Scientist: The target is a DUF2867 domain-containing protein, with this sequence: METVLPGAHYTDTFSRPINETATPEQWARALFGDVPGPGARLIWRGLLGLRLSRGPSAETVAGWRIAERGDDWIRLETTSWFLTANLLVTAADDRLTLSTYLRYDRRIGYLVWPPLSAVHRRLAPGLLRDAKLRP

The starting minibinder is: NDDDIEPTPSPPGPPGSKKVHKIVLRAVIDIVEYILENGDLSDASRRALERLLDALKEVLDAL

The predicted pose of the binder on its target:
């Protein structure tokens, strides 16, 4: 896999070891939940304007559309009026990896996302640490 | 358990002043504090927003 989001202006990647076997979708739901949480509703939908579906669905994770599924990965995507955003969750080689890709479709993205990206990078390790698979 | 967090790439420094970044962060902090103070939140939702608030304040303090 080479380019998740062509023209991305921002990327980051966080990973941790795992000792459980599960599908990438199961891991994505462990990371983010089936429906958007309060942080997702405030930051993703409220501030970034990202489209998030409200209810649980086989075609969404935390309101993000499941765009593609591979053997060891799942790609989530959504857009707003000024951003295109992708999340890639990879569960391979005994590692859980979360990669974030944003493209700024309008200039305001250069003002809004950078401070929020610092917050995202502060929270991402805890997100990975706290992900729990369901029975 | 030790999380081996792979290094995050340094984001490019966007054009713009720290003043604008502080304004954005301050606005978000105000909204989160308002929700925590006035919202009807489950315990889980409250804890999630409190973690977000702490991260926001840490980033603001570092500017």
């Amino acid at each position: 896999m080479e380019t998740v989001l062509p023209g991305a202006h921002y990327t980051d990647t966080f990973s941790r070891p795992i000792n459980e076997t599960a599908t990438p979708e199961q891991w994505a739901r462990a990371l983010f939940g089936d429906v958007p949480g309060p942080g997702a509703r405030l930051i993703w939908r409220g501030l970034l304007g990202l489209r998030l579906s409200r209810g649980p669905s086989a075609e969404t994770v935390a309101g993000w559309r499941i765009a593609e599924r591979g053997d060891d990965w799942i790609r989530l995507e959504t857009t707003s009026w000024f951003l295109t955003a992708n999340l890639l969750v990879t569960a391979a080689d005994d590692r859980l990896t979360l990669s974030t890709y944003l493209r700024y479709d309008r200039r305001i993205g250069y003002l809004v996302w950078p401070p929020l990206s610092a917050v995202h990078r502060r929270l991402a390790p805890g997100l990975l640490r706290d992900a729990k698979l369901r029975p | 358990n030790d999380d081996d967090i792979e290094p995050t790439p340094s984001p490019p420094g966007p054009p713009g002043s720290k003043k604008v970044h502080k304004i954005v962060l301050r606005a978000v902090i105000d909204i989160v504090e308002y929700i925590l103070e006035n919202g009807d939140l489950s315990d889980a939702s409250r804890r999630a927003l409190e973690r977000l608030l702490d991260a926001l304040k840490e980033v603001l303090d570092a500017l």

Colleague: All the structures and binding changes here come from computational predictions, not measurements.

Scientist: If the binder carried P15F, L49T, R51K and L56I, would its predicted binding get stronger?

Colleague: No, it would stay about the same. F15 gives an idle loop position contacts with the target's Y110 and L111. In the binder's second helix, T49 trades the target's P38 for L42, I56 keeps the contact with V119, and K51 gives up a faint touch on L123. Binder V28 also loses target L47. Gains and losses may cancel, and the starting design remains the template.

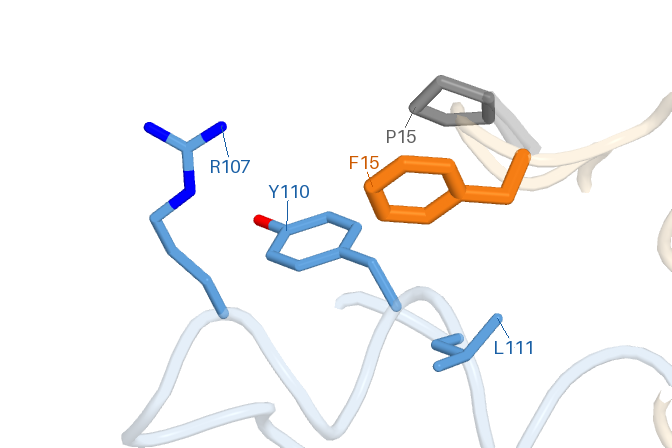
P15F is shown near target R107, Y110 and L111, with the old side chain gray, the new one orange and target residues blue. Here and below, any dashes link polar atoms that lie close in one sampled model; a bond that most other predictions lack is treated as absent in the text.

Scientist: Is the A55E variant predicted to improve on the template?

Colleague: No, it is a step backward. Binder A55, in the second helix, rests against the target's L123. With glutamate there, the binder has no reliable predicted placement. A longer, charged side chain probably suits that greasy spot poorly, even with target R122 nearby.

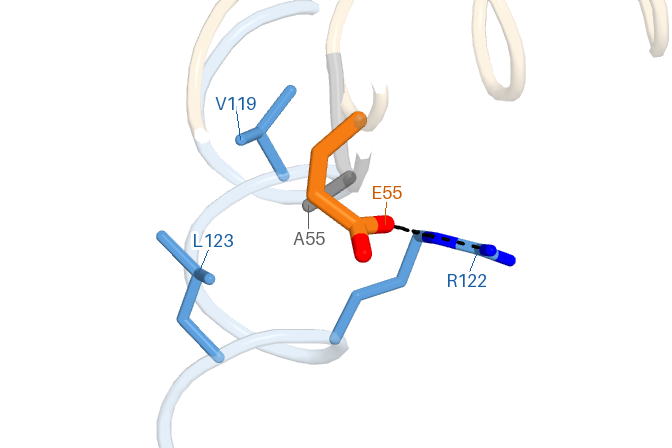
A55E is shown with target V119, R122 and L123.

Scientist: Would P9S, P11E, L52M and A55S strengthen the binder's modelled grip?

Colleague: No, they weaken it. In the template, loop residue P11 lies against target Y10 and P9 grazes T11, while L52 and A55 meet target I43 and L123. The variant's position is too uncertain to read contacts from. Losing prolines may loosen the loop, and serine adds polarity beside a leucine, but no single mutation can be blamed.

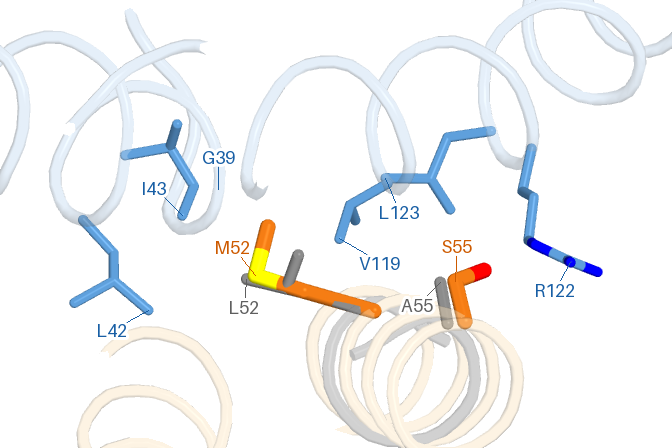
L52M and A55S are shown with target G39, L42, I43, V119, R122 and L123.

Scientist: What does V24I do to predicted target engagement?

Colleague: Engagement is probably stronger, and this becomes the template. Position 24, in the binder's first helix, packs against target P115 both before and after, so the contacts alone don't explain the gain. Isoleucine keeps valine's branching and adds a carbon, which may fill the space beside the proline ring better.

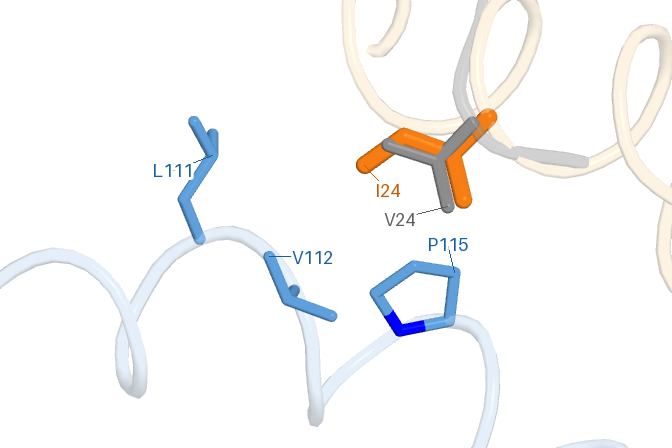
V24I is shown with target L111, V112 and P115.

Scientist: True or false: L49I, L52V and V59G together would favor predicted binding.

Colleague: False; they would strongly disfavor it. In the template, L49 meets target P38, L52 meets I43, and V59 meets A118, V119 and R122. The variant finds no dependable pose. Isoleucine, valine and especially glycine suit helices less well than leucine, and two of the mutations remove bulk, so both the second helix and its packing may suffer.

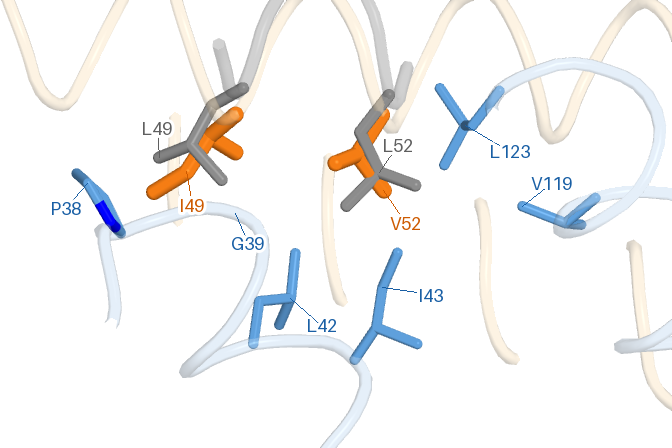
L52V and L49I are shown with target P38, G39, L42, I43, V119 and L123.

Scientist: With P9Q, A48L, A55S and E58I, would the computed binding get stronger?

Colleague: No, it would weaken sharply, and the docking becomes uncertain. Binder P9 only brushes target T11 and R121, and A48 only brushes P38. But A55 sits on target L123, and E58 forms a salt bridge with R122, which isoleucine cannot make. Those two mutations are plausible contributors, though neither is isolated here.

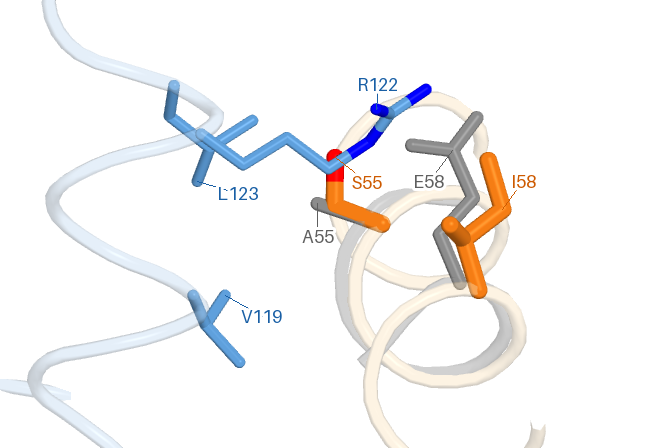
A55S and E58I are shown with target V119, R122 and L123.

Scientist: Is a variant with D3V, H21A and V59A expected to beat the template?

Colleague: Yes, it is an improvement, and all three carry forward. Binder D3 has no lasting contact, whereas V3 packs against the target's nonpolar F14 and P125. Binder D4 and E6 now make backbone hydrogen bonds with target S15 and T13, like a strand joining a sheet, and D4 forms a salt bridge with R95. A21 retains target P115, while A59 keeps only A118. Better anchoring of the N-terminal segment may be the reason, but the mutations share the credit.

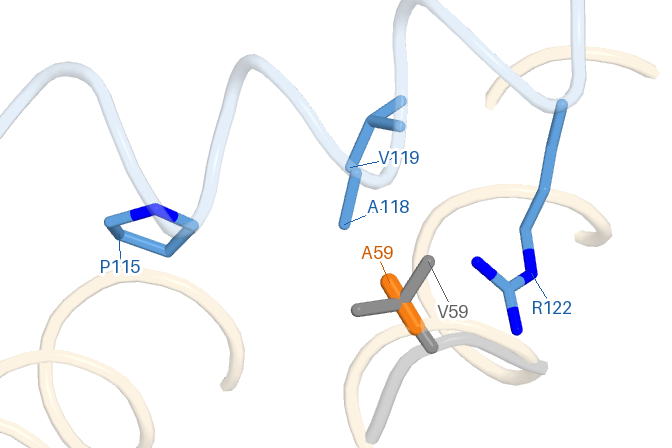
V59A is shown with target P115, A118, V119 and R122.

Scientist: Would S17L, L49Q and L56H tighten the predicted hold on the target?

Colleague: No, they loosen it greatly. L17 turns a glancing contact with target L111 into real packing, and H56 reaches I43 as well as V119. Q49, however, merely skims target P38, where leucine packs. Putting polar groups at 49 and 56, against a hydrophobic surface, may cost more than the added contacts return.

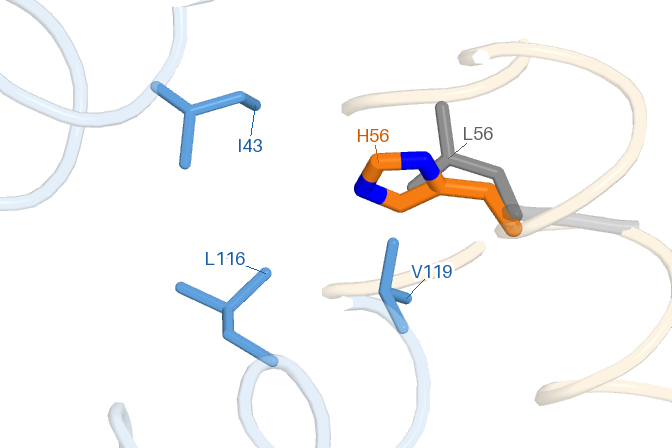
L56H is shown with target I43, L116 and V119.

Scientist: Predict the consequence of I5V, A21V and R51S for engagement.

Colleague: Probably much weaker engagement, with no trustworthy pose. In the template, I5 lies on target F14, A21 lies on P115, and R51 hardly reaches L123. Valine's branching could be awkward in the first helix at 21, but the contacts don't explain so large a drop from such modest mutations.

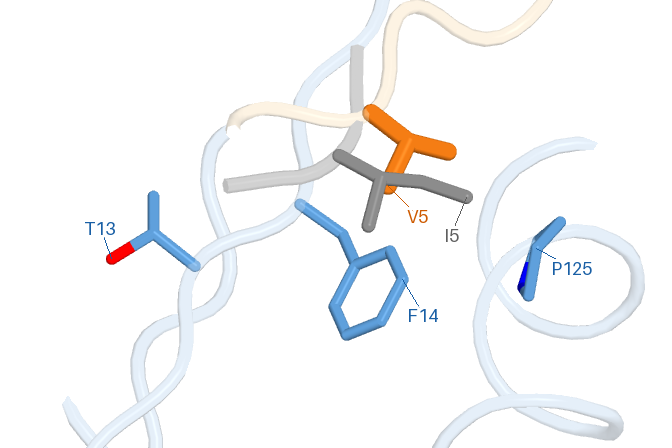
I5V is shown with target T13, F14 and P125.

Scientist: True or false: R51Q would favor binding in the prediction.

Colleague: False; binding would be essentially unaffected, so the template stays. Binder R51 grazes target L123, and Q51 grazes L123 and D130. Elsewhere, binder V28 gains target L47 while E58 loses packing against R122. Position 51 seems peripheral, with little need for its positive charge.

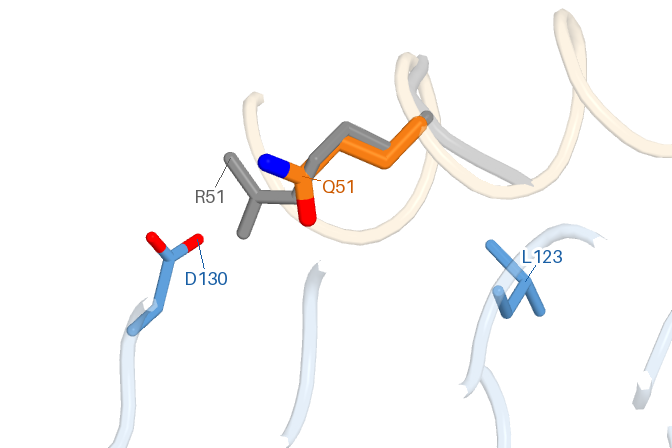
R51Q is shown with target L123 and D130.

Scientist: If the binder carried I5A, would it be expected to bind more strongly?

Colleague: Yes, it would, and A5 joins the template. Alanine still packs against target F14, and binder T8 loses its contact with T11, so no new contact accounts for the gain. Perhaps a methyl group is enough here and lets the neighboring backbone settle more comfortably along the target's strand.

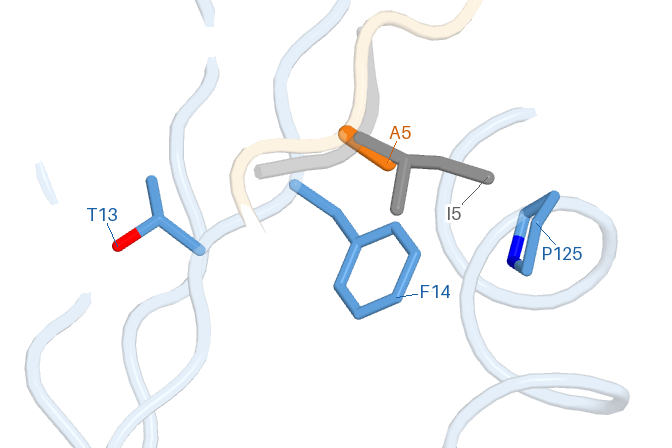
I5A is shown with target T13, F14 and P125.

Scientist: Does L52Q come out ahead of the template in the predictions?

Colleague: No, it is a large step backward. Binder L52 packs against target I43 in a hydrophobic patch, and with glutamine the binder has no convincing placement. The two side chains are similar in size, so the likely problem is burying an amide without hydrogen-bond partners. This time the loss traces to one mutation.

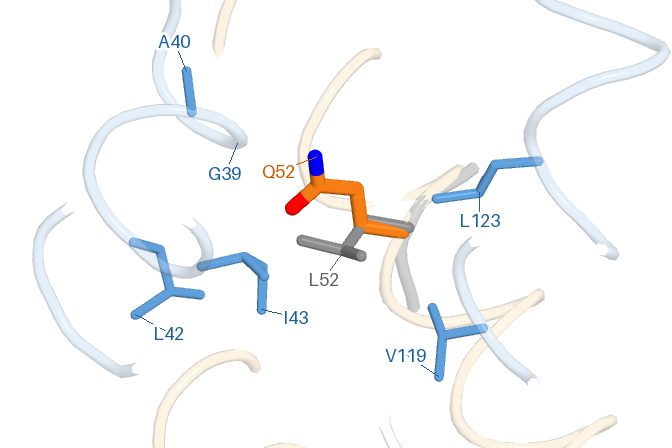
L52Q is shown with target G39, A40, L42, I43, V119 and L123.

Scientist: Would D2E, S10L, P14N and E58T strengthen the computed grip?

Colleague: No, they weaken it a great deal. E2 loses aspartate's light contacts around target P17 and R129, and L10 finds no steady partner, just like serine. N14 gives up proline's packing on target L111. T58 still touches target R122 but cannot form the salt bridge. Several losses may be adding up.

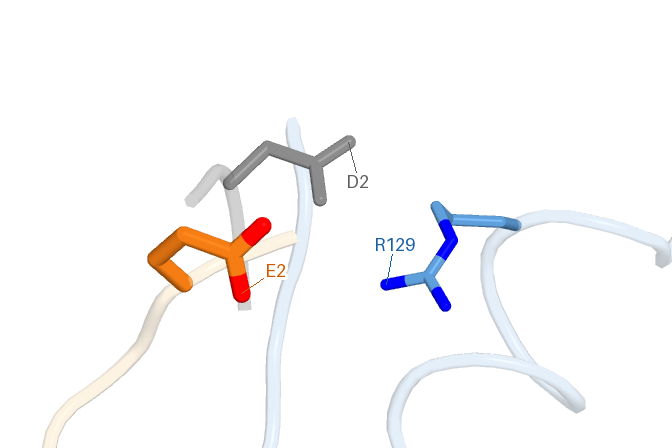
D2E is shown near target R129, with the old binder laid onto the new pose.

Scientist: What is the forecast for P7T, A21R, L56D and A59K?

Colleague: Probably far weaker engagement, and the binder shifts position. T7 packs against target Y10, D12 and R121, more than proline manages. But R21 loses target P115, D56 loses V119, and K59 loses A118 and R122. Binder L25 and L49 also come away from target P115 and P38. Charges on the helices' largely nonpolar binding face probably displace them.

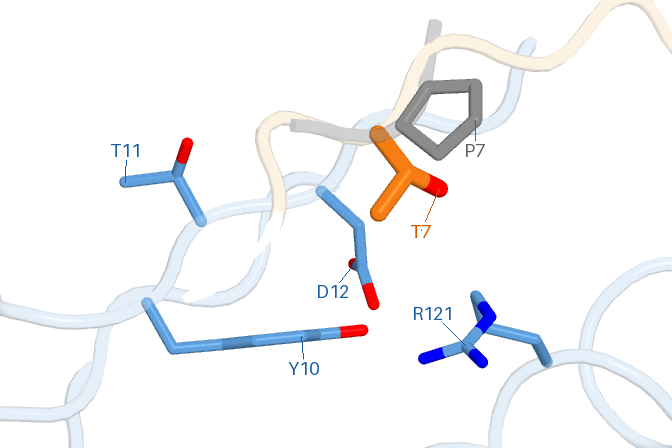
P7T is shown with target Y10, T11, D12 and R121.

Scientist: True or false: N1D, D4Y, S10F and L56A would favor modelled binding.

Colleague: True, and this variant becomes the template. D1 turns a faint contact with target R129 into a salt bridge. Y4 gives up the salt bridge with target R95 but keeps the backbone bond to S15. F10 lays its ring against target P114 and R121, where serine has no steady contact. A56 only just reaches target V119, while binder I24 gains P115 and L116, and V28 gains I43. The new loop contacts and a closer first helix may both help.

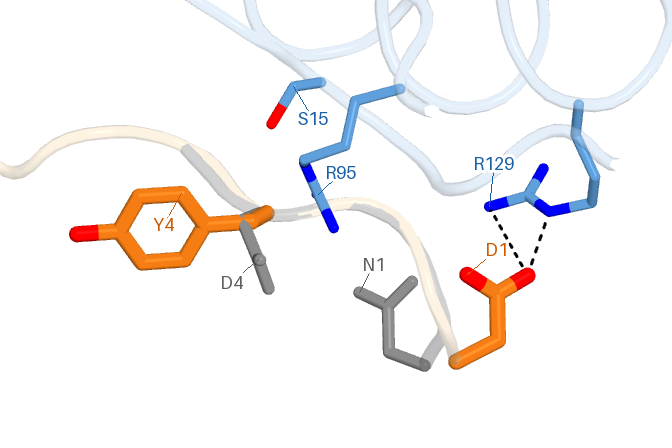
D4Y and N1D are shown with target S15, R95 and R129.

Scientist: With S17E, K22R and S45N, would predicted binding get stronger?

Colleague: No, it would weaken. In the first helix, E17 loses serine's slight touch on target L111, and position 22 stays free of the target. In the second, N45 packs on target P38 just as serine does. These small contact differences don't explain the decline.

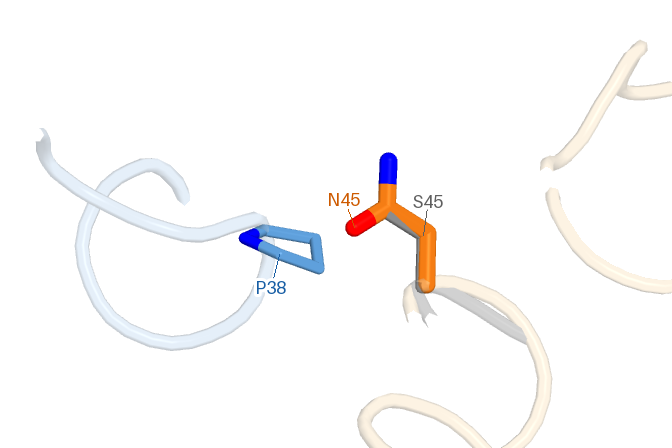
S45N is shown with target P38.

Scientist: Is the D2N, E6M and F10M variant predicted to be an improvement?

Colleague: No, it falls behind the template. N2 only grazes target P17, where aspartate packs. M6 keeps the backbone bond to target T13 but loses the packing there. M10 retains target P114 and trades R121 for Y10. A flat aromatic ring may suit the proline and arginine better than flexible methionine does, though the other mutations could matter as much.

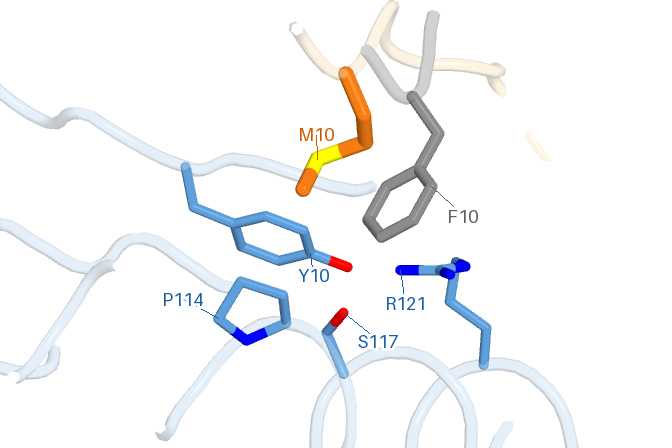
F10M is shown with target Y10, P114, S117 and R121.

Scientist: Would K18R strengthen the expected grip?

Colleague: No, binding stays roughly where it is, and the template keeps its lysine. Neither side chain at this first-helix position makes steady contact with the target, and the charge is unchanged. Binder S45 loses its contact with target P38, apparently at little cost.

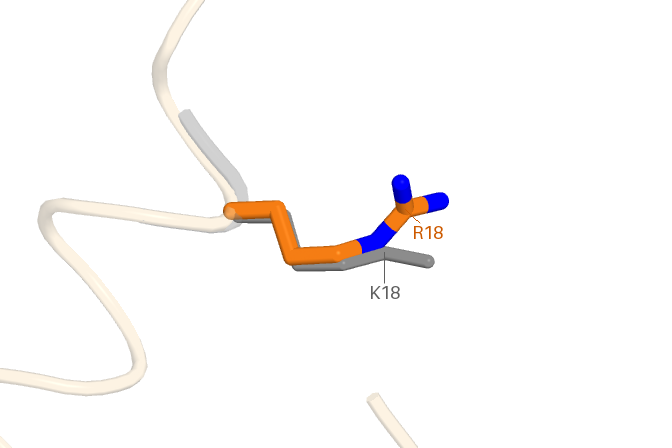
K18R is shown, with no target residue close enough to be drawn.

Scientist: Predict how D1N, D2L, I24Q and E58D affect engagement.

Colleague: It is probably weaker. N1 exchanges the salt bridge with target R129 for packing on P17 and a backbone hydrogen bond to R95, while L2 moves from P17 to P125. Q24 hydrogen-bonds to the backbone of target V112 and keeps L116, but loses isoleucine's packing on V112 and P115. The shorter D58 scarcely reaches target R122. The new hydrogen bonds seem not to repay the lost salt bridges and hydrophobic contact.

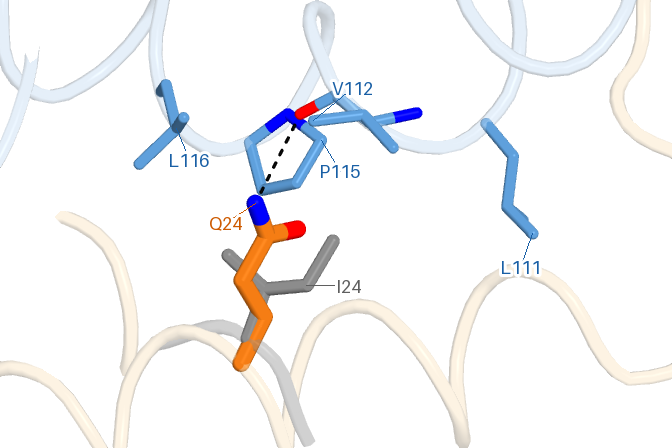
I24Q is shown with target L111, V112, P115 and L116.

Scientist: Which design is the best overall?

Colleague: The template carrying N1D, D3V, D4Y, I5A, S10F, H21A, V24I, L56A and V59A. It is predicted to bind far better than the start, with a confidently modelled interface. Its sequence is: DDVYAEPTPFPPGPPGSKKVAKIILRAVIDIVEYILENGDLSDASRRALERLLDAAKEALDAL

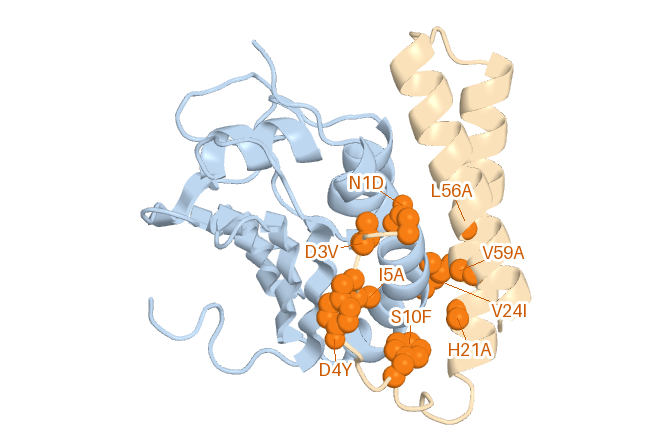
The whole final complex is shown with the target pale blue, the binder pale orange and side chains that differ from the start as orange spheres.

Scientist: So what does this target want from a binder?

Colleague: The predictions favor an extended N-terminal segment along the target's strand, with binder positions 4 and 6 making backbone bonds to S15 and T13. Target F14 is met by valine at 3 and a small side chain at 5, where alanine beats isoleucine. The best design also has an acid at 1 for target R129 and an aromatic ring at 10 for P114 and R121, though both arrive alongside other mutations.

On the helices, the predictions favor a nonpolar face. Binder A21, I24 and L25 surround target P115, with isoleucine preferred to valine at 24. Binder V28 and L52 cover target I43, I31 meets L42, and L49 meets P38. Alanines at 55 and 59 fit against target L123 and A118, and E58 has the length and charge to pair with R122. Positions 18 and 51 tolerate the conservative mutations tried.

Avoid polar or charged side chains on that face. L52Q and A55E are the clearest warnings, since each lowers predicted binding on its own. Variants that put a charge at 21, 56 or 59, or replace E58, also fare poorly, but that evidence comes only from combined mutations.